# A minibinder against small ribosomal subunit protein mS25

## The starting design and how it sits

The starting design is a 73-residue minibinder that lays three strands against small ribosomal subunit protein mS25 from Bilateria. Structures and binding outcomes here are all predictions from a modeled interface, not measurements.

Target sequence: MPFMIGKEPVRRTMKYLMAGKLVLKDKIQIMSINYNTHGNHHRGTRDFVFWHLPQLQYKNPNVQIVTFKNITPSPFIKCYYANGKTILIDVDSKSKDDILDHLLRVVGKPQNVLKEEAIAQEKKTNPANFGVGCDRSCICHIPGQVPCPGIVPLPDHMRGKIIIERLQNKD

Starting design: GYYNVPLIPVFRRDGRLRLRPFRFIMSRREVRELLRRLRRGEAEEVARRLPGFDPRIEVVSVEAIVLPYHPHQ

Co-folded model of the target and the binder:
Amino acid sequence: MPFMIGKEPVRRTMKYLMAGKLVLKDKIQIMSINYNTHGNHHRGTRDFVFWHLPQLQYKNPNVQIVTFKNITPSPFIKCYYANGKTILIDVDSKSKDDILDHLLRVVGKPQNVLKEEAIAQEKKTNPANFGVGCDRSCICHIPGQVPCPGIVPLPDHMRGKIIIERLQNKD
Amino acid sequence: GYYNVPLIPVFRRDGRLRLRPFRFIMSRREVRELLRRLRRGEAEEVARRLPGFDPRIEVVSVEAIVLPYHPHQ
């Protein structure tokens, strides 16, 4: 990484990682990157792994990112969706920037979605917001609250009473 | 001959997918049988024979890559 060479290498490295543009769609859980350590048509993928893979992992901490070296004759990137479906992205002879752009188009969150998520995240982290719009839905500790979900009746299929009745009826 | 066979199972653990690769050296007969089972959709049966298999993990897919094996690699 270029930031580890100059002044304030830790701070510059963090700025570099935070500057990553590629935020994967929520349904993508695994990304595998196949490339060879030699061969000119793999050079763009090697450069992508060196420069952009750290940014990608930083921006997508819940995604398993795996590299496979020297297994296939041409480079490709494969994304695995939560339902098990996959998409294969051919990156043969592409530059690192072209690879990033292709990934942004196909598997990245659109800019409008990123803006909406940024606004929503700001609300969740604002301490003066009294928990409104936070990732916690319970407001039990705030005066004037509505009932806690633990007080509101659950759907019948989630109630222990109904489950016990089902077990008794299997007799 | 013999083949270098990367075997790439995908499992579901705690509601999330995980990929755990293996590498095997296989004869032609073993490769043929492996590919036959995978084409028939027997990914779970194949995964049960992998080292450290945990029967509580849901097998989603198993992919195989078949490469020539050269003893000097």

Residues belong to the binder unless marked as the target's. On the first strand, Pro6, Ile8 and Val10 rest on target Ile71, Phe68 and Tyr80 respectively, and Arg12 hydrogen-bonds to the backbone of target Ala82.

On the second strand, Arg16 lies against target Gln29 and Asn62, bonding to the latter's backbone. Leu17 touches target Gln29, Ile30 and Ala82, Leu19 meets target Ile30, Phe68 and Tyr80, and Pro21 sits on target Phe68. The backbones of Leu17 and Leu19 hydrogen-bond to target Gln29 and Gln64 respectively.

On the third strand, Glu63 forms a salt bridge with target Lys78, while Ile65 and Leu67 lean on target Ile71.

## The second and third strands

Problem: What do Leu19Thr, Pro21Met and Ile65Leu do together?

Solution: They are expected to hurt, so the starting design stays. Thr19 keeps its contact with target Ile30 and its backbone bond, but loses target Phe68 and Tyr80. Met21 reaches target Ile71 as well as Phe68, whereas Leu65 only grazes target Ile71 and Thr72. Arg18 now rests on target Gln64, and Glu63 bonds to target Tyr80. Poorer coverage of the aromatic rings by the small, polar threonine may outweigh these gains, though no replacement is isolated.

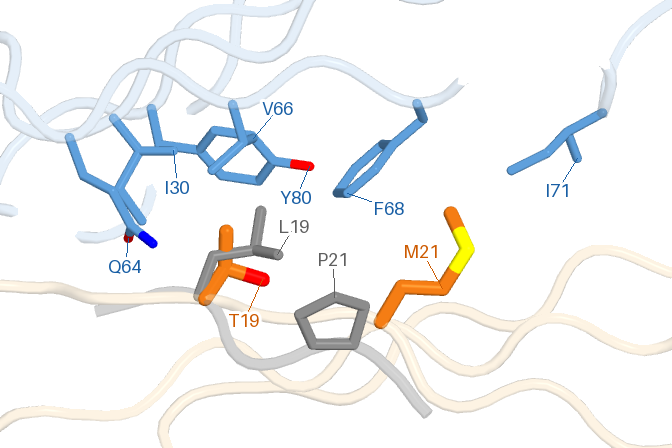
Leu19Thr and Pro21Met near target Ile30, Phe68, Ile71 and Tyr80, with old side chains gray, new ones orange and target residues blue. Each close-up shows one of several predicted models, with close polar atoms joined by dashes; the text goes by what most predictions agree on, which may be fewer bonds.

Problem: How does a variant with Leu17Met, Leu19Ser and Glu63Trp fare?

Solution: It is far less likely to bind, by the model, and is set aside. It has no reliable placement, so its contacts are unknown. Serine is probably too small for the hydrophobic patch under Leu19, methionine is more flexible than Leu17, and tryptophan cannot form a salt bridge with target Lys78. Any of these could contribute.

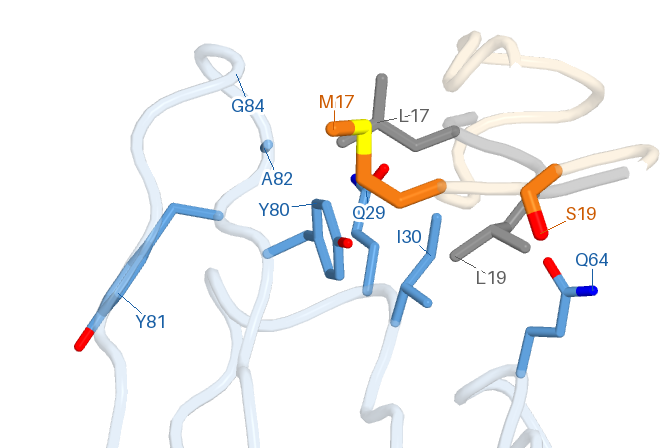
Leu17Met and Leu19Ser laid onto the earlier pose, near target Gln29, Ile30, Tyr80 and Ala82.

## The first helix and first strand

Problem: What follows from Leu34Val, in the first helix?

Solution: This replacement is predicted to diminish binding and is dropped. Neither side chain steadily touches the target. Elsewhere, Leu19 gains target Val66, and Glu63 rests on and bonds to target Tyr80, which does not explain the loss. Valine suits helices less well than leucine, so an effect on the fold is possible.

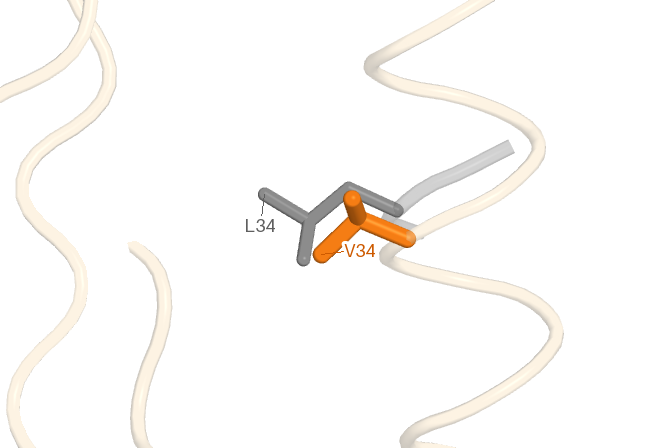
Leu34Val, with no target residue close enough to draw.

Problem: What about Ile8Val, on the first strand?

Solution: The model makes this variant less likely to bind, so Ile8 stays. Valine still meets target Phe68, and Glu63 gains a hydrogen bond to target Tyr80. With one carbon fewer, valine probably covers the phenylalanine ring less fully.

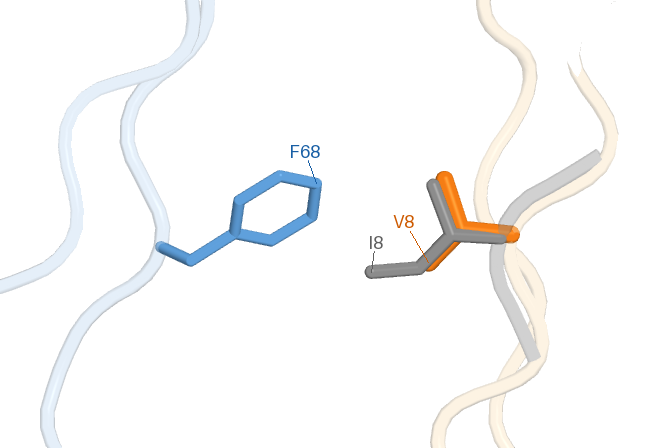
Ile8Val beside target Phe68.

## Side chains facing target Ile30, Phe68 and Tyr80

Problem: What is the effect of Ile8Gln, Arg12Ile and Leu19Asn?

Solution: Together they are expected to hurt badly and are not kept. The model cannot place this variant with confidence. Polar amides replace two hydrophobic side chains that rested on target Phe68, and isoleucine lacks arginine's means of bonding to the backbone of target Ala82. Each is a plausible cost.

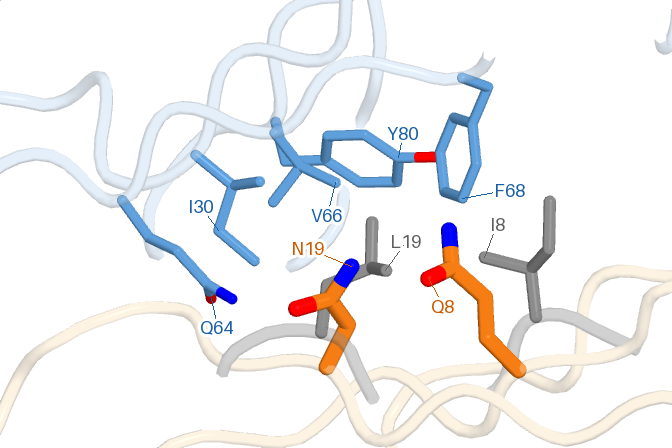
Leu19Asn and Ile8Gln laid onto the earlier pose, near target Ile30, Phe68 and Tyr80.

Problem: How do Val10Leu, Leu17Val and Ile65Thr compare with the best design so far?

Solution: They are predicted to diminish binding sharply and are discarded. No dependable pose emerges. Leucine adds bulk against target Tyr80, valine shortens the reach toward target Ile30 and Ala82, and threonine brings a hydroxyl to target Ile71. The fit may depend on shape as well as hydrophobicity.

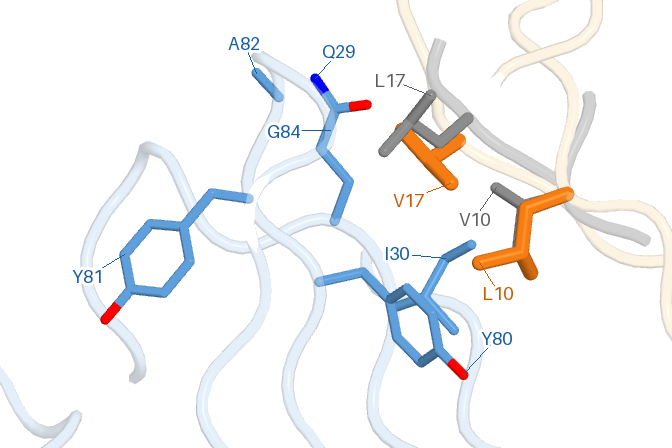
Leu17Val and Val10Leu laid onto the earlier pose, near target Ile30, Tyr80 and Ala82.

Problem: What does Leu19Glu do alone?

Solution: The variant is much less likely to bind, by the model, so leucine remains. This single replacement leaves the pose uncertain. Glutamate would put a charge among target Ile30, Phe68 and Tyr80, where it probably gives up water without finding a compensating partner.

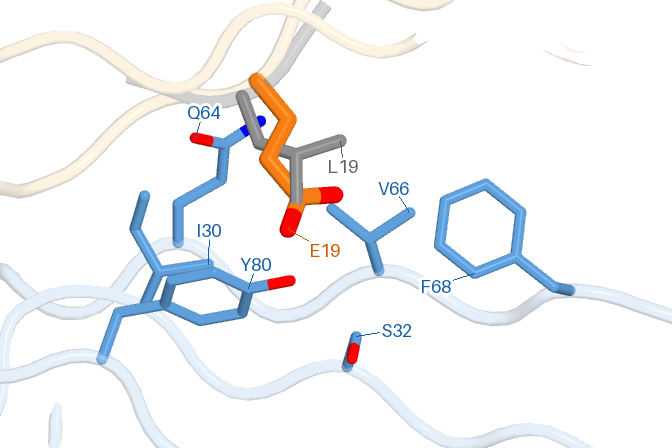
Leu19Glu laid onto the earlier pose, near target Ile30, Val66, Phe68 and Tyr80.

Problem: What happens with Leu17Val, Arg18Lys and Leu19Phe, all on the second strand?

Solution: This trio is expected to hurt greatly and is left behind, with no trustworthy pose. Arg18 only brushes target Ile30 and Gln64, and lysine keeps its charge, so the leucines are likelier suspects. Valine may underfill one site, while a rigid ring may crowd the other.

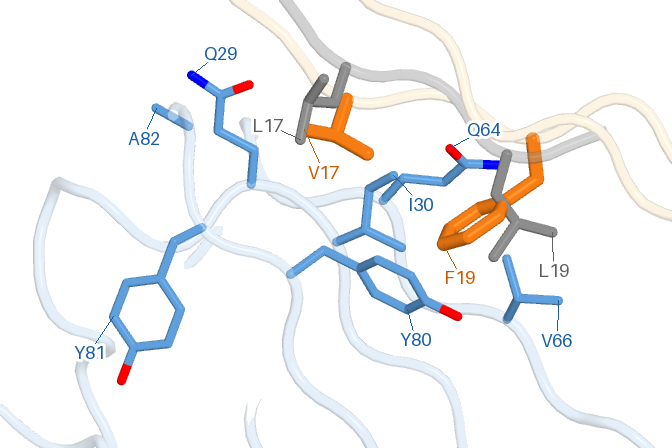
Leu19Phe and Leu17Val laid onto the earlier pose, near target Gln29, Ile30 and Tyr80.

Problem: What comes of Val10Ala, Leu19Met and Val60Tyr?

Solution: Binding is predicted to diminish steeply, and the starting design stands. Placement is again uncertain. Alanine offers less to target Tyr80, methionine lacks the branched shape of Leu19, and tyrosine adds bulk on the third strand where Val60 skims target Gly84. This variant cannot separate those effects.

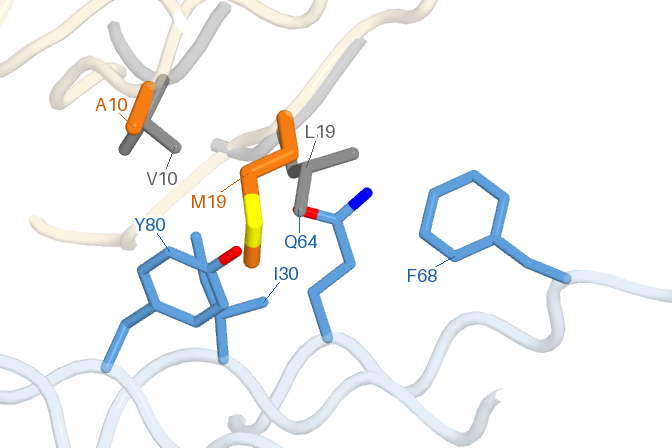
Leu19Met and Val10Ala laid onto the earlier pose, near target Ile30, Phe68 and Tyr80.

Problem: What does Val10Ala do by itself?

Solution: It is expected to hurt severely, so Val10 stays. The model finds no convincing pose. Removing two methyl groups probably leaves a gap against target Tyr80, and alanine also favors strands less than valine does. This replacement could suffice to explain the previous result, which therefore says little about Met19 or Tyr60.

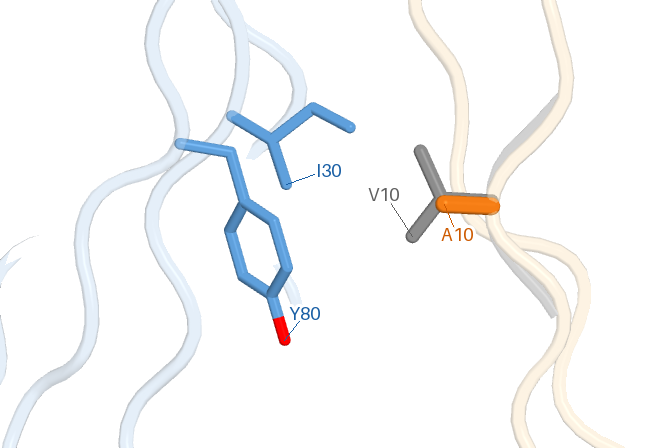
Val10Ala near target Ile30 and Tyr80.

## The rim and the supporting fold

Problem: How does Pro9Val, on the first strand, affect the design?

Solution: It is predicted to boost binding, and this variant becomes the best design so far. Neither residue has a steady target contact. Proline lacks a backbone amide hydrogen and fits strands poorly, whereas valine favors them, so the replacement may steady the strand that presents Ile8 and Val10.

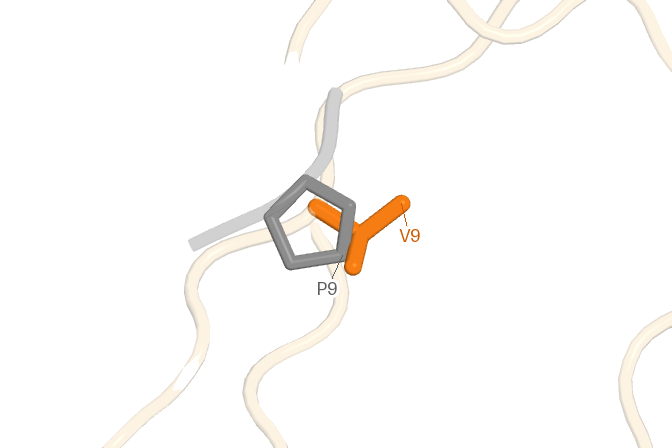
Pro9Val, with no target residue close enough to draw.

Problem: With Val9 in place, what do Phe24His on the second strand and Glu33Arg and Arg48His in the helices do?

Solution: They make the variant far less likely to bind, by the model, and are not carried forward. None of the original residues steadily touches the target, yet the pose becomes unreliable. Lost hydrophobic packing or altered charges may disturb the binder's own fold, but the contacts offer no explanation.

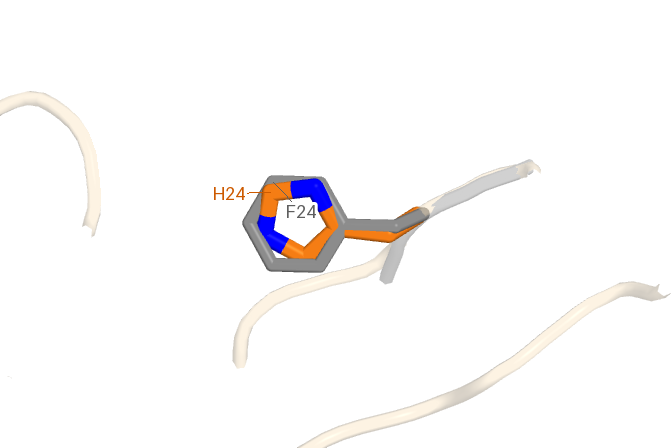
Phe24His laid onto the earlier pose, with no target residue close enough to draw.

Problem: What about Pro6His and Arg13Glu on the first strand, with Ile25Val on the second?

Solution: The combination is expected to help, and all three join Val9 in the best design so far. Pro6 has no steady contact in the Val9 design, whereas His6 rests on target Ile71. Positions 13 and 25 make no steady contact before or after. The histidine ring may supply useful packing, though the credit cannot be assigned to it alone.

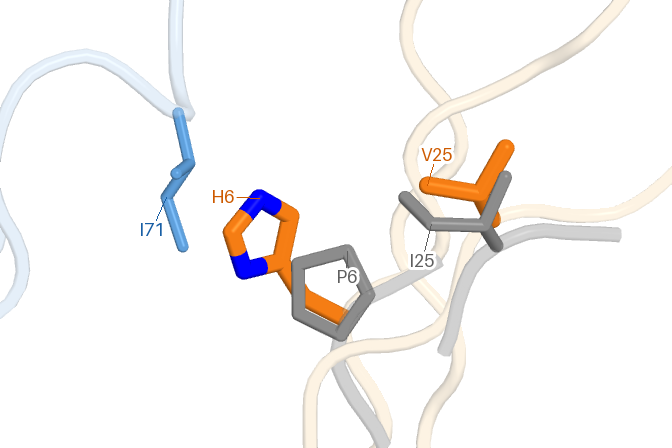
Pro6His and Ile25Val, with target Ile71.

Problem: What does Glu44Ala do in the second helix?

Solution: Predicted binding is about unchanged, and the replacement is not adopted. Neither residue steadily contacts the target, and both suit a helix, which may explain the indifference.

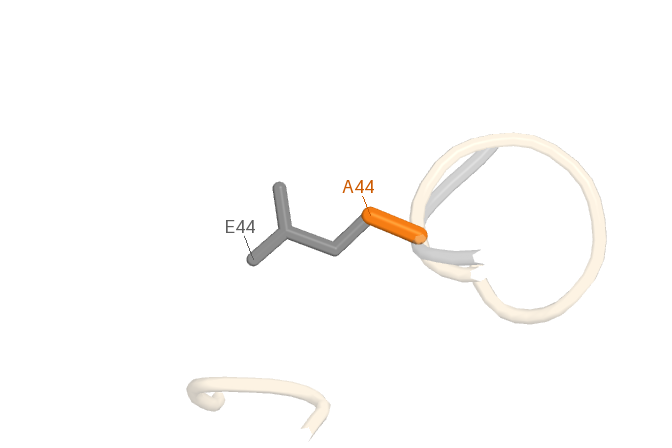
Glu44Ala, with no target residue close enough to draw.

Problem: What results from Asn4Glu on the first strand, Leu34Val in the first helix and Ile57Leu in a loop?

Solution: This variant is more likely to bind, by the model, and becomes the best design so far. None of these positions has a steady target contact before or after, so the contacts leave the gain unexplained. Leu34Val alone is expected to hurt the starting design. Here its companions may outweigh it, or its effect may depend on the surrounding sequence.

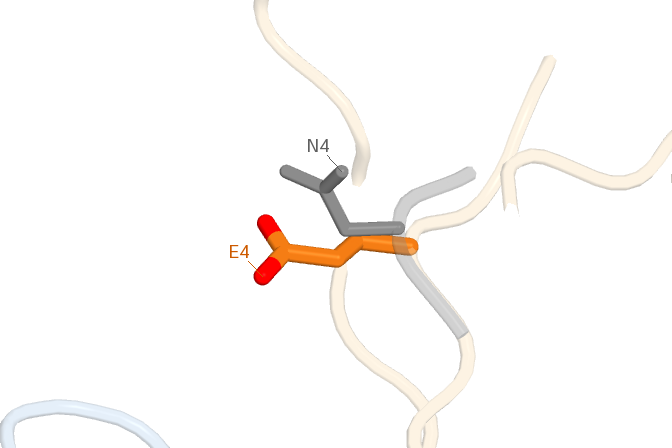
Asn4Glu, with no target residue close enough to draw.

## The strands beside target Gln29 and Ala82

Problem: How does this design respond to Val10Leu, Arg16Ile and Leu17Phe?

Solution: They are predicted to diminish binding greatly and are dropped. The variant cannot be confidently positioned. Isoleucine cannot reproduce the side-chain bond from Arg16 to the backbone of target Asn62, while larger residues at 10 and 17 may crowd target Tyr80, Ile30 and Ala82. Their separate effects are unknown.

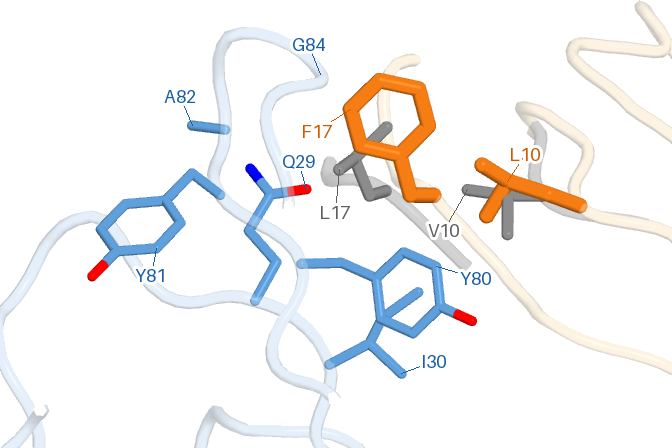
Leu17Phe and Val10Leu laid onto the earlier pose, near target Gln29, Ile30, Tyr80 and Ala82.

## The whole interface

The best design overall carries Asn4Glu, Pro6His, Pro9Val, Arg13Glu, Ile25Val, Leu34Val and Ile57Leu. It is far more likely to bind than the starting design, by the model, and its interface is confidently predicted. Of the new residues, only His6 steadily touches the target.

Final design: GYYEVHLIVVFREDGRLRLRPFRFVMSRREVREVLRRLRRGEAEEVARRLPGFDPRLEVVSVEAIVLPYHPHQ

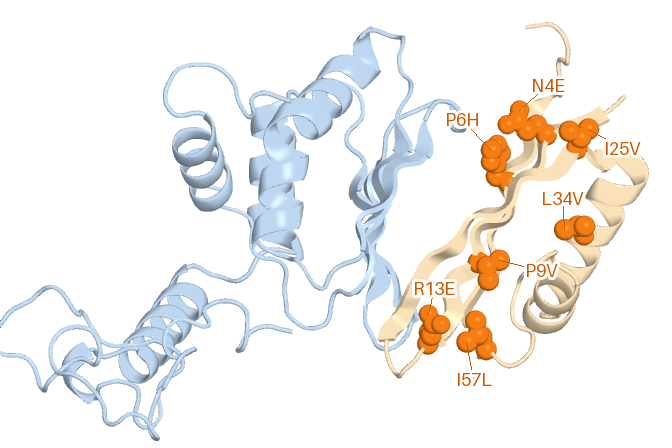
The final complex, with the target pale blue, the binder pale orange and side chains that differ from the start as orange spheres.

## What this target wants

The predictions favor branched hydrophobic side chains matched in size to the target's patch: Ile8 on target Phe68, Val10 on target Tyr80, and Leu19 on target Ile30 and Tyr80. Single replacements support each of these choices. Leu17 on target Ile30 and Ala82 also appears worth keeping, though it changes only in combinations.

Around that center, the favored design sets Pro21 on target Phe68 and gathers His6, Ile65 and Leu67 around target Ile71. Arg12 and Arg16 bond to the target's backbone at Ala82 and Asn62, Glu63 pairs with target Lys78, and the second strand's backbone bonds to target Gln29 and Gln64. The individual worth of these contacts is untested.

The predictions argue against shrinking positions 8 or 10 and against a negative charge at 19. Less directly, they disfavor small polar residues at 19 and extra bulk at 10, 17 or 19. They also favor attention to residues that do not touch the target, most clearly strand-forming valine in place of proline at position 9.